The target is a HicB family antitoxin from a Parasutterella toxin-antitoxin system.

Target sequence: MTVNMLRYKGYEGSVDCDFSDNLLTGRVLGVRCGLVYEAQTLIELQKAFHQTVDDYLAYCKNENISPEKPFSGNLNIRLGSERHQALAAYARKHGIKINDVIRSAIDRFVQE

Starting nanobody sequence: EVQLVESGGGLVQAGGSLRLSCVASGITLNIFGLAWYRQPPGNERDWVATIGLSYANYADSVKGRFTVSRDNAKNTLYLQMNSLEPEDTATYYCWDRNRKIWGQGTLVTVSS

This is the structural model for those sequences.
Amino acid sequence: MTVNMLRYKGYEGSVDCDFSDNLLTGRVLGVRCGLVYEAQTLIELQKAFHQTVDDYLAYCKNENISPEKPFSGNLNIRLGSERHQALAAYARKHGIKINDVIRSAIDRFVQE
Amino acid sequence: EVQLVESGGGLVQAGGSLRLSCVASGITLNIFGLAWYRQPPGNERDWVATIGLSYANYADSVKGRFTVSRDNAKNTLYLQMNSLEPEDTATYYCWDRNRKIWGQGTLVTVSS
Repeated sequence: MTVNMLRYKGYEGSVDCDFSDNLLTGRVLGVRCGLVYEAQTLIELQKAFHQTVDDYLAYCKNENISPEKPFSGNLNIRLGSERHQALAAYARKHGIKINDVIRSAIDRFVQE
Repeated sequence: EVQLVESGGGLVQAGGSLRLSCVASGITLNIFGLAWYRQPPGNERDWVATIGLSYANYADSVKGRFTVSRDNAKNTLYLQMNSLEPEDTATYYCWDRNRKIWGQGTLVTVSS
């Protein structure tokens, strides 16, 4: 099942339906301070998401806080020595960077 | 530890106004993820309004009549209710979505 996501200024926001309250809800992903928004229509939900992100950035600026970056593209993973060795050998054999092999593998798996 | 306490409810005639307060204690009021809900007698709880830093969203049934605001220095969320109608009779709750905490509620009765 495909999950619909809102995107704005490098942030992603979830979209959830609460049929008991006739309400759409969501949260800005990857930000620890709990940025949430609610609306009764999709148009208003998108506006609420955009305003929530803008408010967060303005708050960080006014407080001299570095805003959290939800998906920097950097992460630490533990492959194990065997997978690491195989990955390095594949990259060397094909003349490409390990990072590019990983990116391609992820794209294929998540069907980009 | 975290408590939300609503106050300001009471009996008011149709066309009147009330201001509800929600005071957070035990922690600094979360600047995100706050909302007002209401539960009419014998009915399910309905969303009323959500407030961010610089924006607010309202249910269609209260747009133009209710205004939500906050006072960060007093750790307080407000709901200004104008042009009250008998249909606004309900117990009003504030909701901290991130901590999943409801207040105890404050009863508003609007007589015709």

All structures and effects on binding described here were predicted computationally, not measured.

## Round 1

S54D and Y55W replaced adjacent CDR2 residues (numbered sequentially along the chain) of the starting binder, which had no reliable pose from which to read contacts. Carrying both, the binder was predicted to attach less firmly. Its placement remained uncertain, leaving no structural explanation, and the starting design stayed the incumbent.

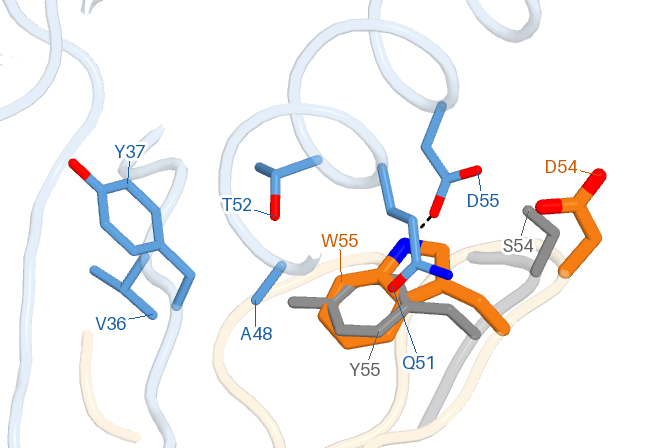
S54D and Y55W are shown with old side chains in gray, new ones in orange, and target residues, including Gln51, Thr52 and Asp55, in blue. The close-ups each come from a single predicted structure, whose polar contacts are dashed; the text counts only contacts that most of the models share.

## Round 2

N30S in CDR1 was paired with Y55W, again with no defined contacts for the old residues. Much tighter binding was computed, and the variant became the incumbent. In the pose that emerged, Trp55 lay against target Tyr37, Ala48 and Gln51 and hydrogen-bonded to target Thr52, while Ser30 made no consistent contact. The broad indole plausibly anchored the loop, although it had not sufficed alongside S54D and neither replacement was tested alone.

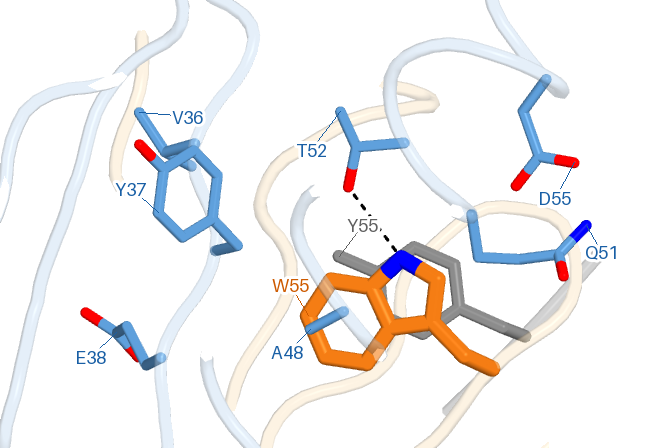
Y55W is shown with target Tyr37, Ala48, Gln51 and Thr52.

## Round 3

F32A removed a CDR1 ring that touched target Leu35 and Asp55, and L53N replaced a CDR2 leucine resting on the same aspartate. Placed in the incumbent, the pair shifted predicted binding very unfavorably and was discarded. The binder could no longer be placed reliably, perhaps because both replacements took away nonpolar surface.

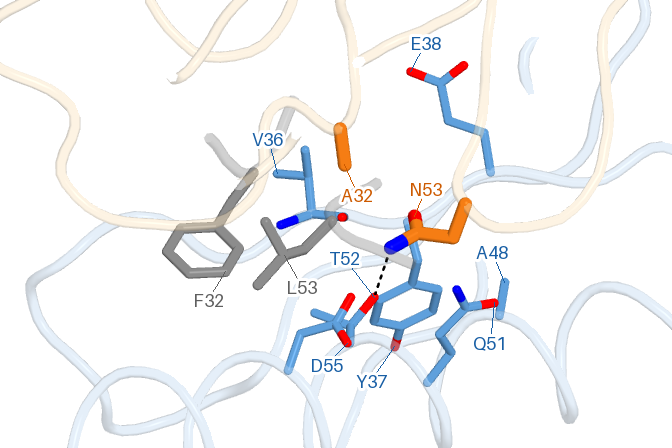
F32A and L53N are shown with target Val36, Tyr37 and Asp55.

## Round 4

F32Y added a hydroxyl to the ring contacting target Leu35 and Asp55, while A59P replaced a CDR2 alanine that grazed target Gln40. With these replacements, the binder was expected to attach far less firmly, and the incumbent stood. No dependable pose was found. Burying a hydroxyl or constraining the backbone with proline could each have been responsible.

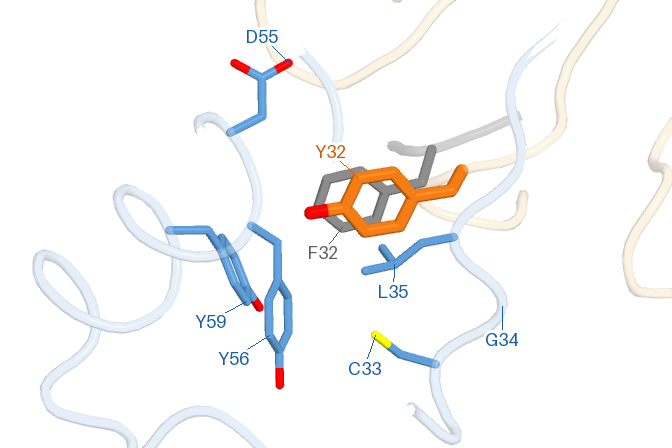
F32Y is shown with target Leu35, Asp55, Tyr56 and Tyr59.

## Round 5

S54R and Y58P altered CDR2, where Ser54 hydrogen-bonded to target Gln51 and Asp55 and Tyr58 lightly brushed target Gln40. The computed result was much weaker binding, so neither was kept. The pose became uncertain. Arginine may have been too bulky for the serine's site despite the nearby negative charge, or proline may have distorted the backbone.

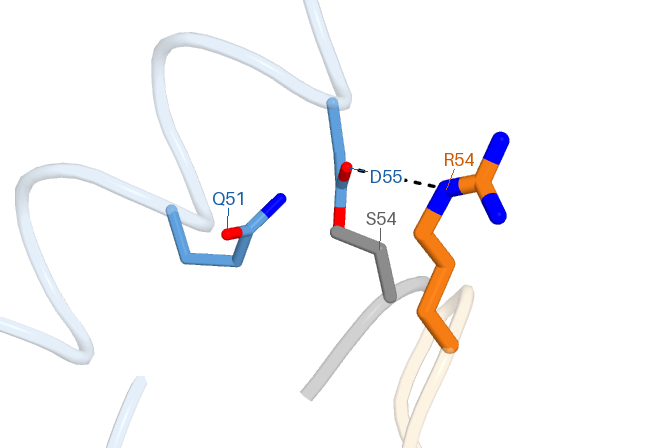
S54R is shown with target Gln51 and Asp55.

## Round 6

G33F replaced a CDR1 glycine in marginal contact with target Val36, and N98D replaced a CDR3 asparagine that lay against target Gly34 and hydrogen-bonded to its backbone. Together they moved predicted binding sharply in the unfavorable direction and were dropped. No clear pose remained. Phenylalanine might have crowded the target strand, and the added negative charge might have suited this acidic surface poorly.

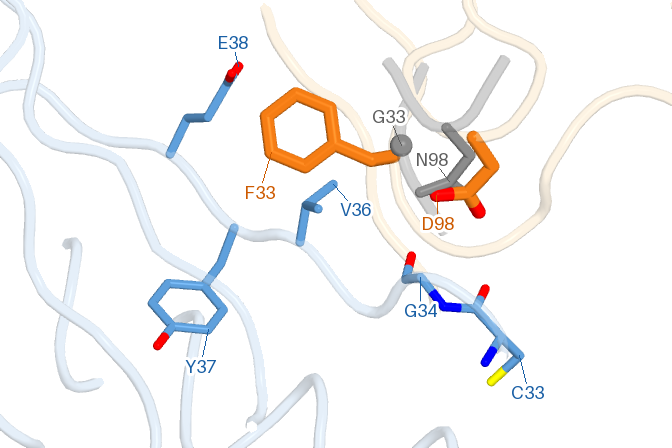
G33F and N98D, overlaid on the incumbent's pose, are shown with target Gly34, Val36 and Glu38.

## Round 7

L53Y and S54Q replaced the leucine resting on target Asp55 and the serine hydrogen-bonded to target Gln51 and Asp55. Carrying them, the binder was predicted to attach more firmly, and it became the incumbent.

Tyr53 reached along the target helix to Ala58, Tyr59 and Asn62, hydrogen-bonding to the last. The backbones of binder residues 53 to 55 bonded to target Asp55, and Phe32 and Trp47 gained contact with target Tyr56 and Glu38, respectively. These gains apparently outweighed the loss of the serine's side-chain bonds, of Trp55's contacts with target Tyr37 and Thr52, and of Asn57's with target Ala39.

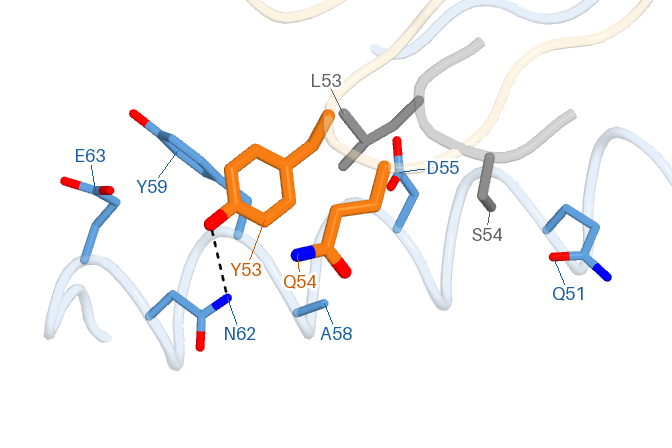
L53Y and S54Q are shown with target Asp55, Ala58, Tyr59 and Asn62.

## Round 8

G33S gave a side chain to the glycine grazing target Val36, and Q54S reverted a glutamine that bonded to target Asp55 only through its backbone. Tighter binding was computed, and both replacements were carried forward.

Ser33 hydrogen-bonded to the backbone of target Val36, and Ser54 held target Asp55 through both side chain and backbone. The pose shifted: Ile31 settled against target Leu35 and Tyr56, binder Tyr37 bonded to target Asp21, and Phe32 left target Asp55, Tyr56 and Tyr59. The small serines probably supplied hydrogen bonds where space was limited, though their contributions were not separated.

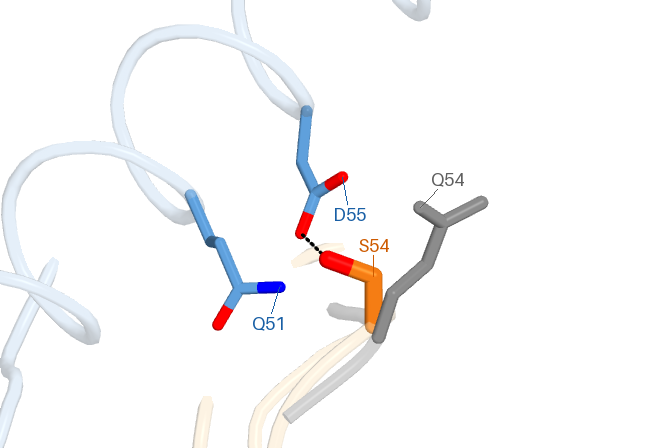
Q54S is shown with target Gln51 and Asp55, with the previous binder overlaid on the new pose.

## Round 9

S54F replaced the serine bonded to target Asp55, and N98D the asparagine that now bonded to target Arg27 and touched target Gly34. In the incumbent, they produced a large unfavorable shift in predicted binding and were not retained.

Phe54 kept the backbone bond and touched target Ala58, while Asp98 bonded to the backbone of target Gly34 instead of Arg27. The contact changes seen in round 8 at binder Ile31, Phe32 and Tyr37 were reversed. Losing the serine hydroxyl may have undone that arrangement, although Asp98 could also have been costly.

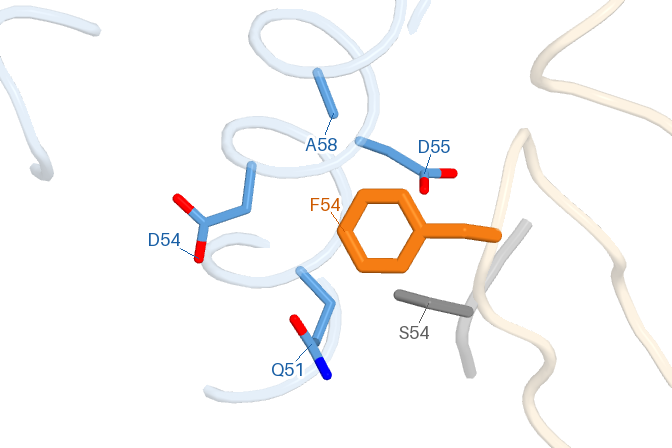
S54F is shown with target Gln51, Asp55 and Ala58.

## Round 10

S54Q removed the hydroxyl bonded to target Asp55. It came with R97K in CDR3, where arginine formed salt bridges with target Asp18 and Glu38 and lay across target Thr25 and Val36. With both, the binder was expected to attach far less firmly, and the incumbent was kept.

Gln54 retained only the backbone bond, and Lys97 only the contact with target Val36 and the bridge to Glu38. Binder Ile31, Phe32 and Tyr37 reverted as in round 9, suggesting that Ser54 helped maintain the shifted pose.

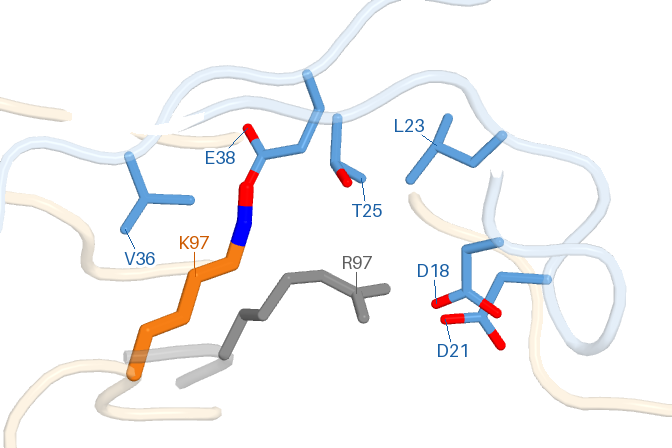
R97K is shown with target Asp18, Thr25, Val36 and Glu38.

## Round 11

S33Y replaced the serine bonded to the backbone of target Val36, and R97K the arginine bridging target Asp18 and Glu38. Computed binding was much weaker, and the variant was set aside. It had no trustworthy pose. As with phenylalanine earlier, a ring at binder position 33 may not have fitted against the target strand, although neither ring was tested alone.

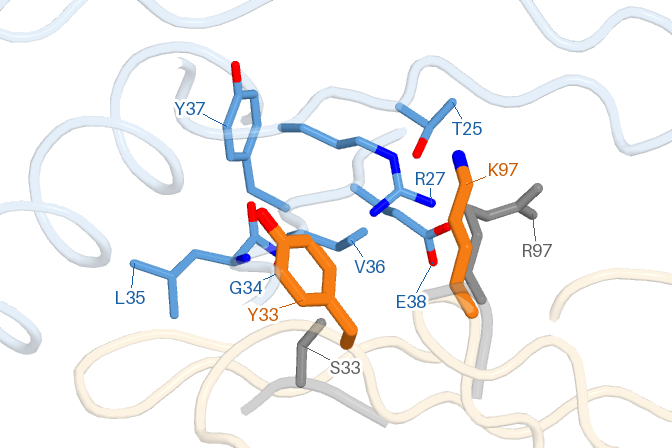
S33Y and R97K, overlaid on the incumbent's pose, are shown with target Thr25, Val36 and Glu38.

## Round 12

A59D changed the alanine that brushed target Gln40, and R99G a CDR3 arginine with no persistent target contact. Introduced into the incumbent, they shifted modelled binding very unfavorably and were discarded. Asp59 gained a hydrogen bond to target Gln40 and Gly99 remained unengaged, so the contacts did not explain the result. A more negative binder facing an acidic surface, or a more flexible CDR3, may have contributed.

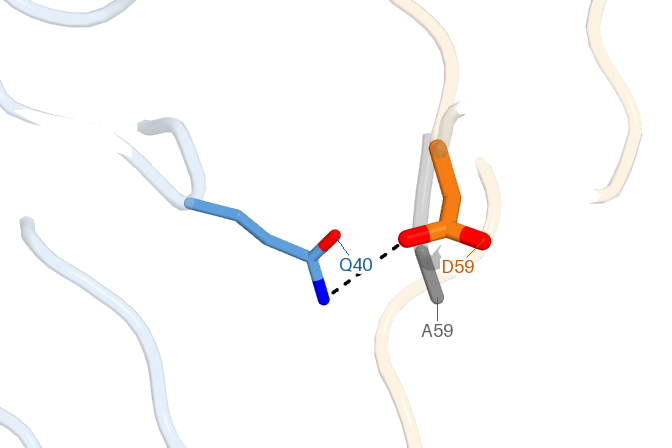
A59D is shown with target Gln40.

## Round 13

Y53L reverted a tyrosine that, since the pose shift, rested only on target Asp55, and R97K again replaced the arginine paired with target Asp18 and Glu38. Carrying these, the binder was predicted to attach about as firmly as before, and the incumbent remained.

Leu53 still touched target Asp55, as Ile31 now did too. Lys97 lay on target Thr25 and Val36 without salt bridges. Those bridges thus seemed dispensable here, unless leucine compensated, which pointed toward the serine replacements as the likelier liabilities in rounds 10 and 11.

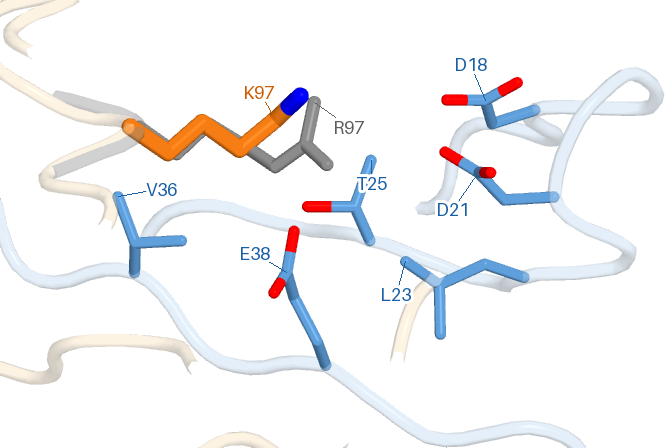
R97K is shown with target Asp18, Thr25, Val36 and Glu38.

## Round 14

R97L and N98Y replaced the CDR3 arginine bridging target Asp18 and Glu38 and the asparagine bonded to target Arg27. Far weaker binding was computed, and neither was adopted. Leu97 touched target Val36 and Glu38, and Tyr98 target Gly34 and Val36, but neither made polar bonds. Ile31 also lost target Tyr56, and Asn57 lost target Ala39. Packing alone at both positions probably matched this charged patch poorly.

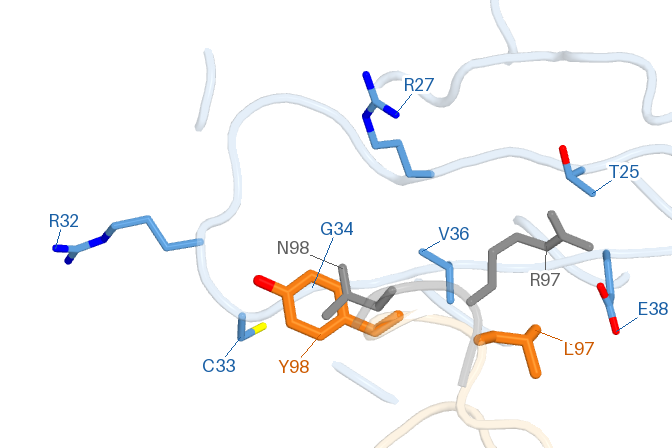
R97L and N98Y are shown with target Arg27, Gly34, Val36 and Glu38.

## Round 15

Y53R replaced the tyrosine on target Asp55, and W55H the tryptophan engaging target Tyr37, Ala48, Gln51 and Thr52. Placed in the incumbent, the pair caused a strongly unfavorable shift in predicted binding and was rejected. The binder's position became indeterminate. Histidine likely could not cover the surface occupied by the indole, though arginine may have shared the responsibility.

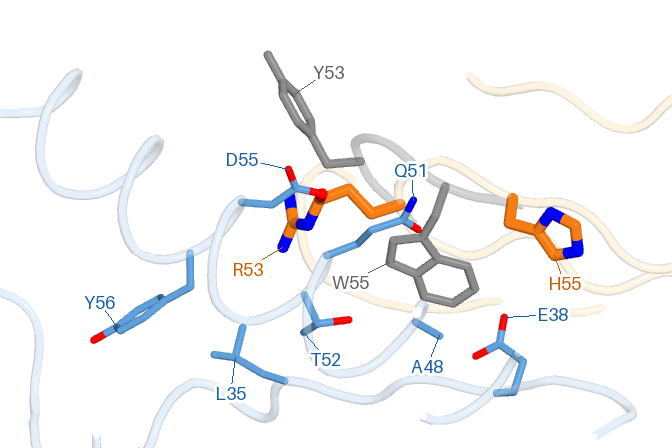
Y53R and W55H are shown with target Ala48, Gln51, Thr52 and Asp55.

## Round 16

T50A removed a CDR2 hydroxyl bonded to target Glu38, and A59G trimmed the alanine grazing target Gln40. With both, the binder was expected to attach with roughly equal firmness, so the incumbent was retained.

Ala50 still touched target Glu38, and Gly59 still skimmed target Gln40. Framework Trp47 gained a hydrogen bond to target Glu38, possibly standing in for the threonine's. Binder Trp47 also met target Asp21, binder Asp46 came near that like charge, and Arg97 left target Val36.

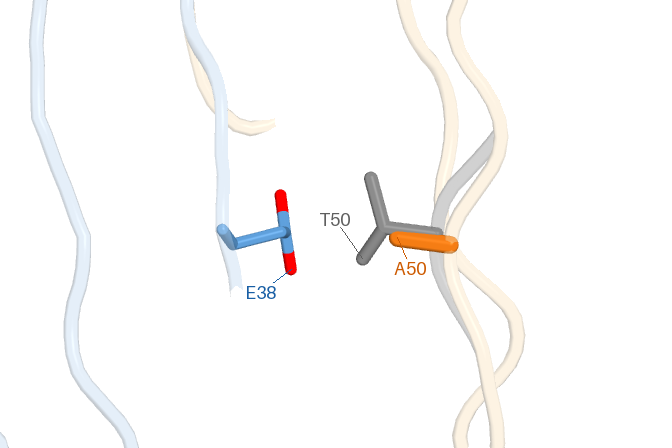
T50A is shown with target Glu38.

## Final design and predicted preferences

The best design was that of round 8, which carried N30S, G33S, L53Y and Y55W. It had a well-defined modelled interface and was predicted to bind far more tightly than the starting design.

Final sequence: EVQLVESGGGLVQAGGSLRLSCVASGITLSIFSLAWYRQPPGNERDWVATIGYSWANYADSVKGRFTVSRDNAKNTLYLQMNSLEPEDTATYYCWDRNRKIWGQGTLVTVSS

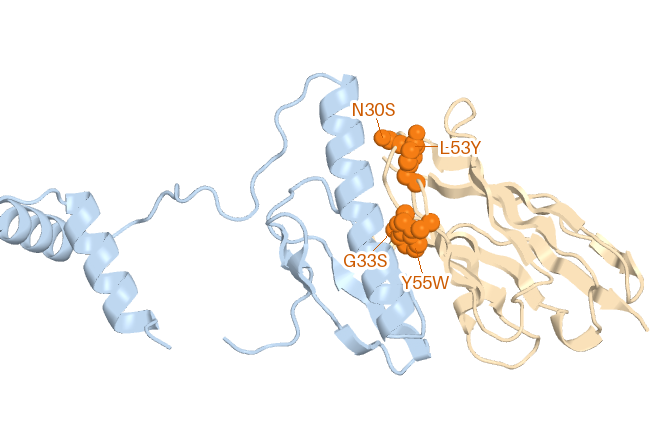
The final complex is shown with the target in pale blue, the binder in pale orange, and the side chains from N30S, G33S, L53Y and Y55W as orange spheres.

Because replacements came in pairs, preferences at single positions remain inferences. The predictions favored tryptophan at binder position 55, against target Tyr37, Ala48, Gln51 and Thr52. They also favored small hydrogen-bonding side chains at binder positions 33 and 54, facing the backbone of target Val36 and the carboxylate of target Asp55. Hydrophobic Ile31 and Phe32 covered the region around target Leu35. In CDR3, the favored combination was a positive residue at 97, preferably arginine, near target Asp18 and Glu38, with asparagine at 98 beside target Arg27.

Binder position 53 accommodated tyrosine or leucine, and positions 50 and 59 together tolerated smaller residues. The predictions disfavored variants that put a ring at binder position 33, altered Phe32, shrank Trp55, placed a charged or aromatic residue at 54, introduced proline into CDR2, traded CDR3's polar bonds for packing, or added aspartate opposite this already acidic target surface.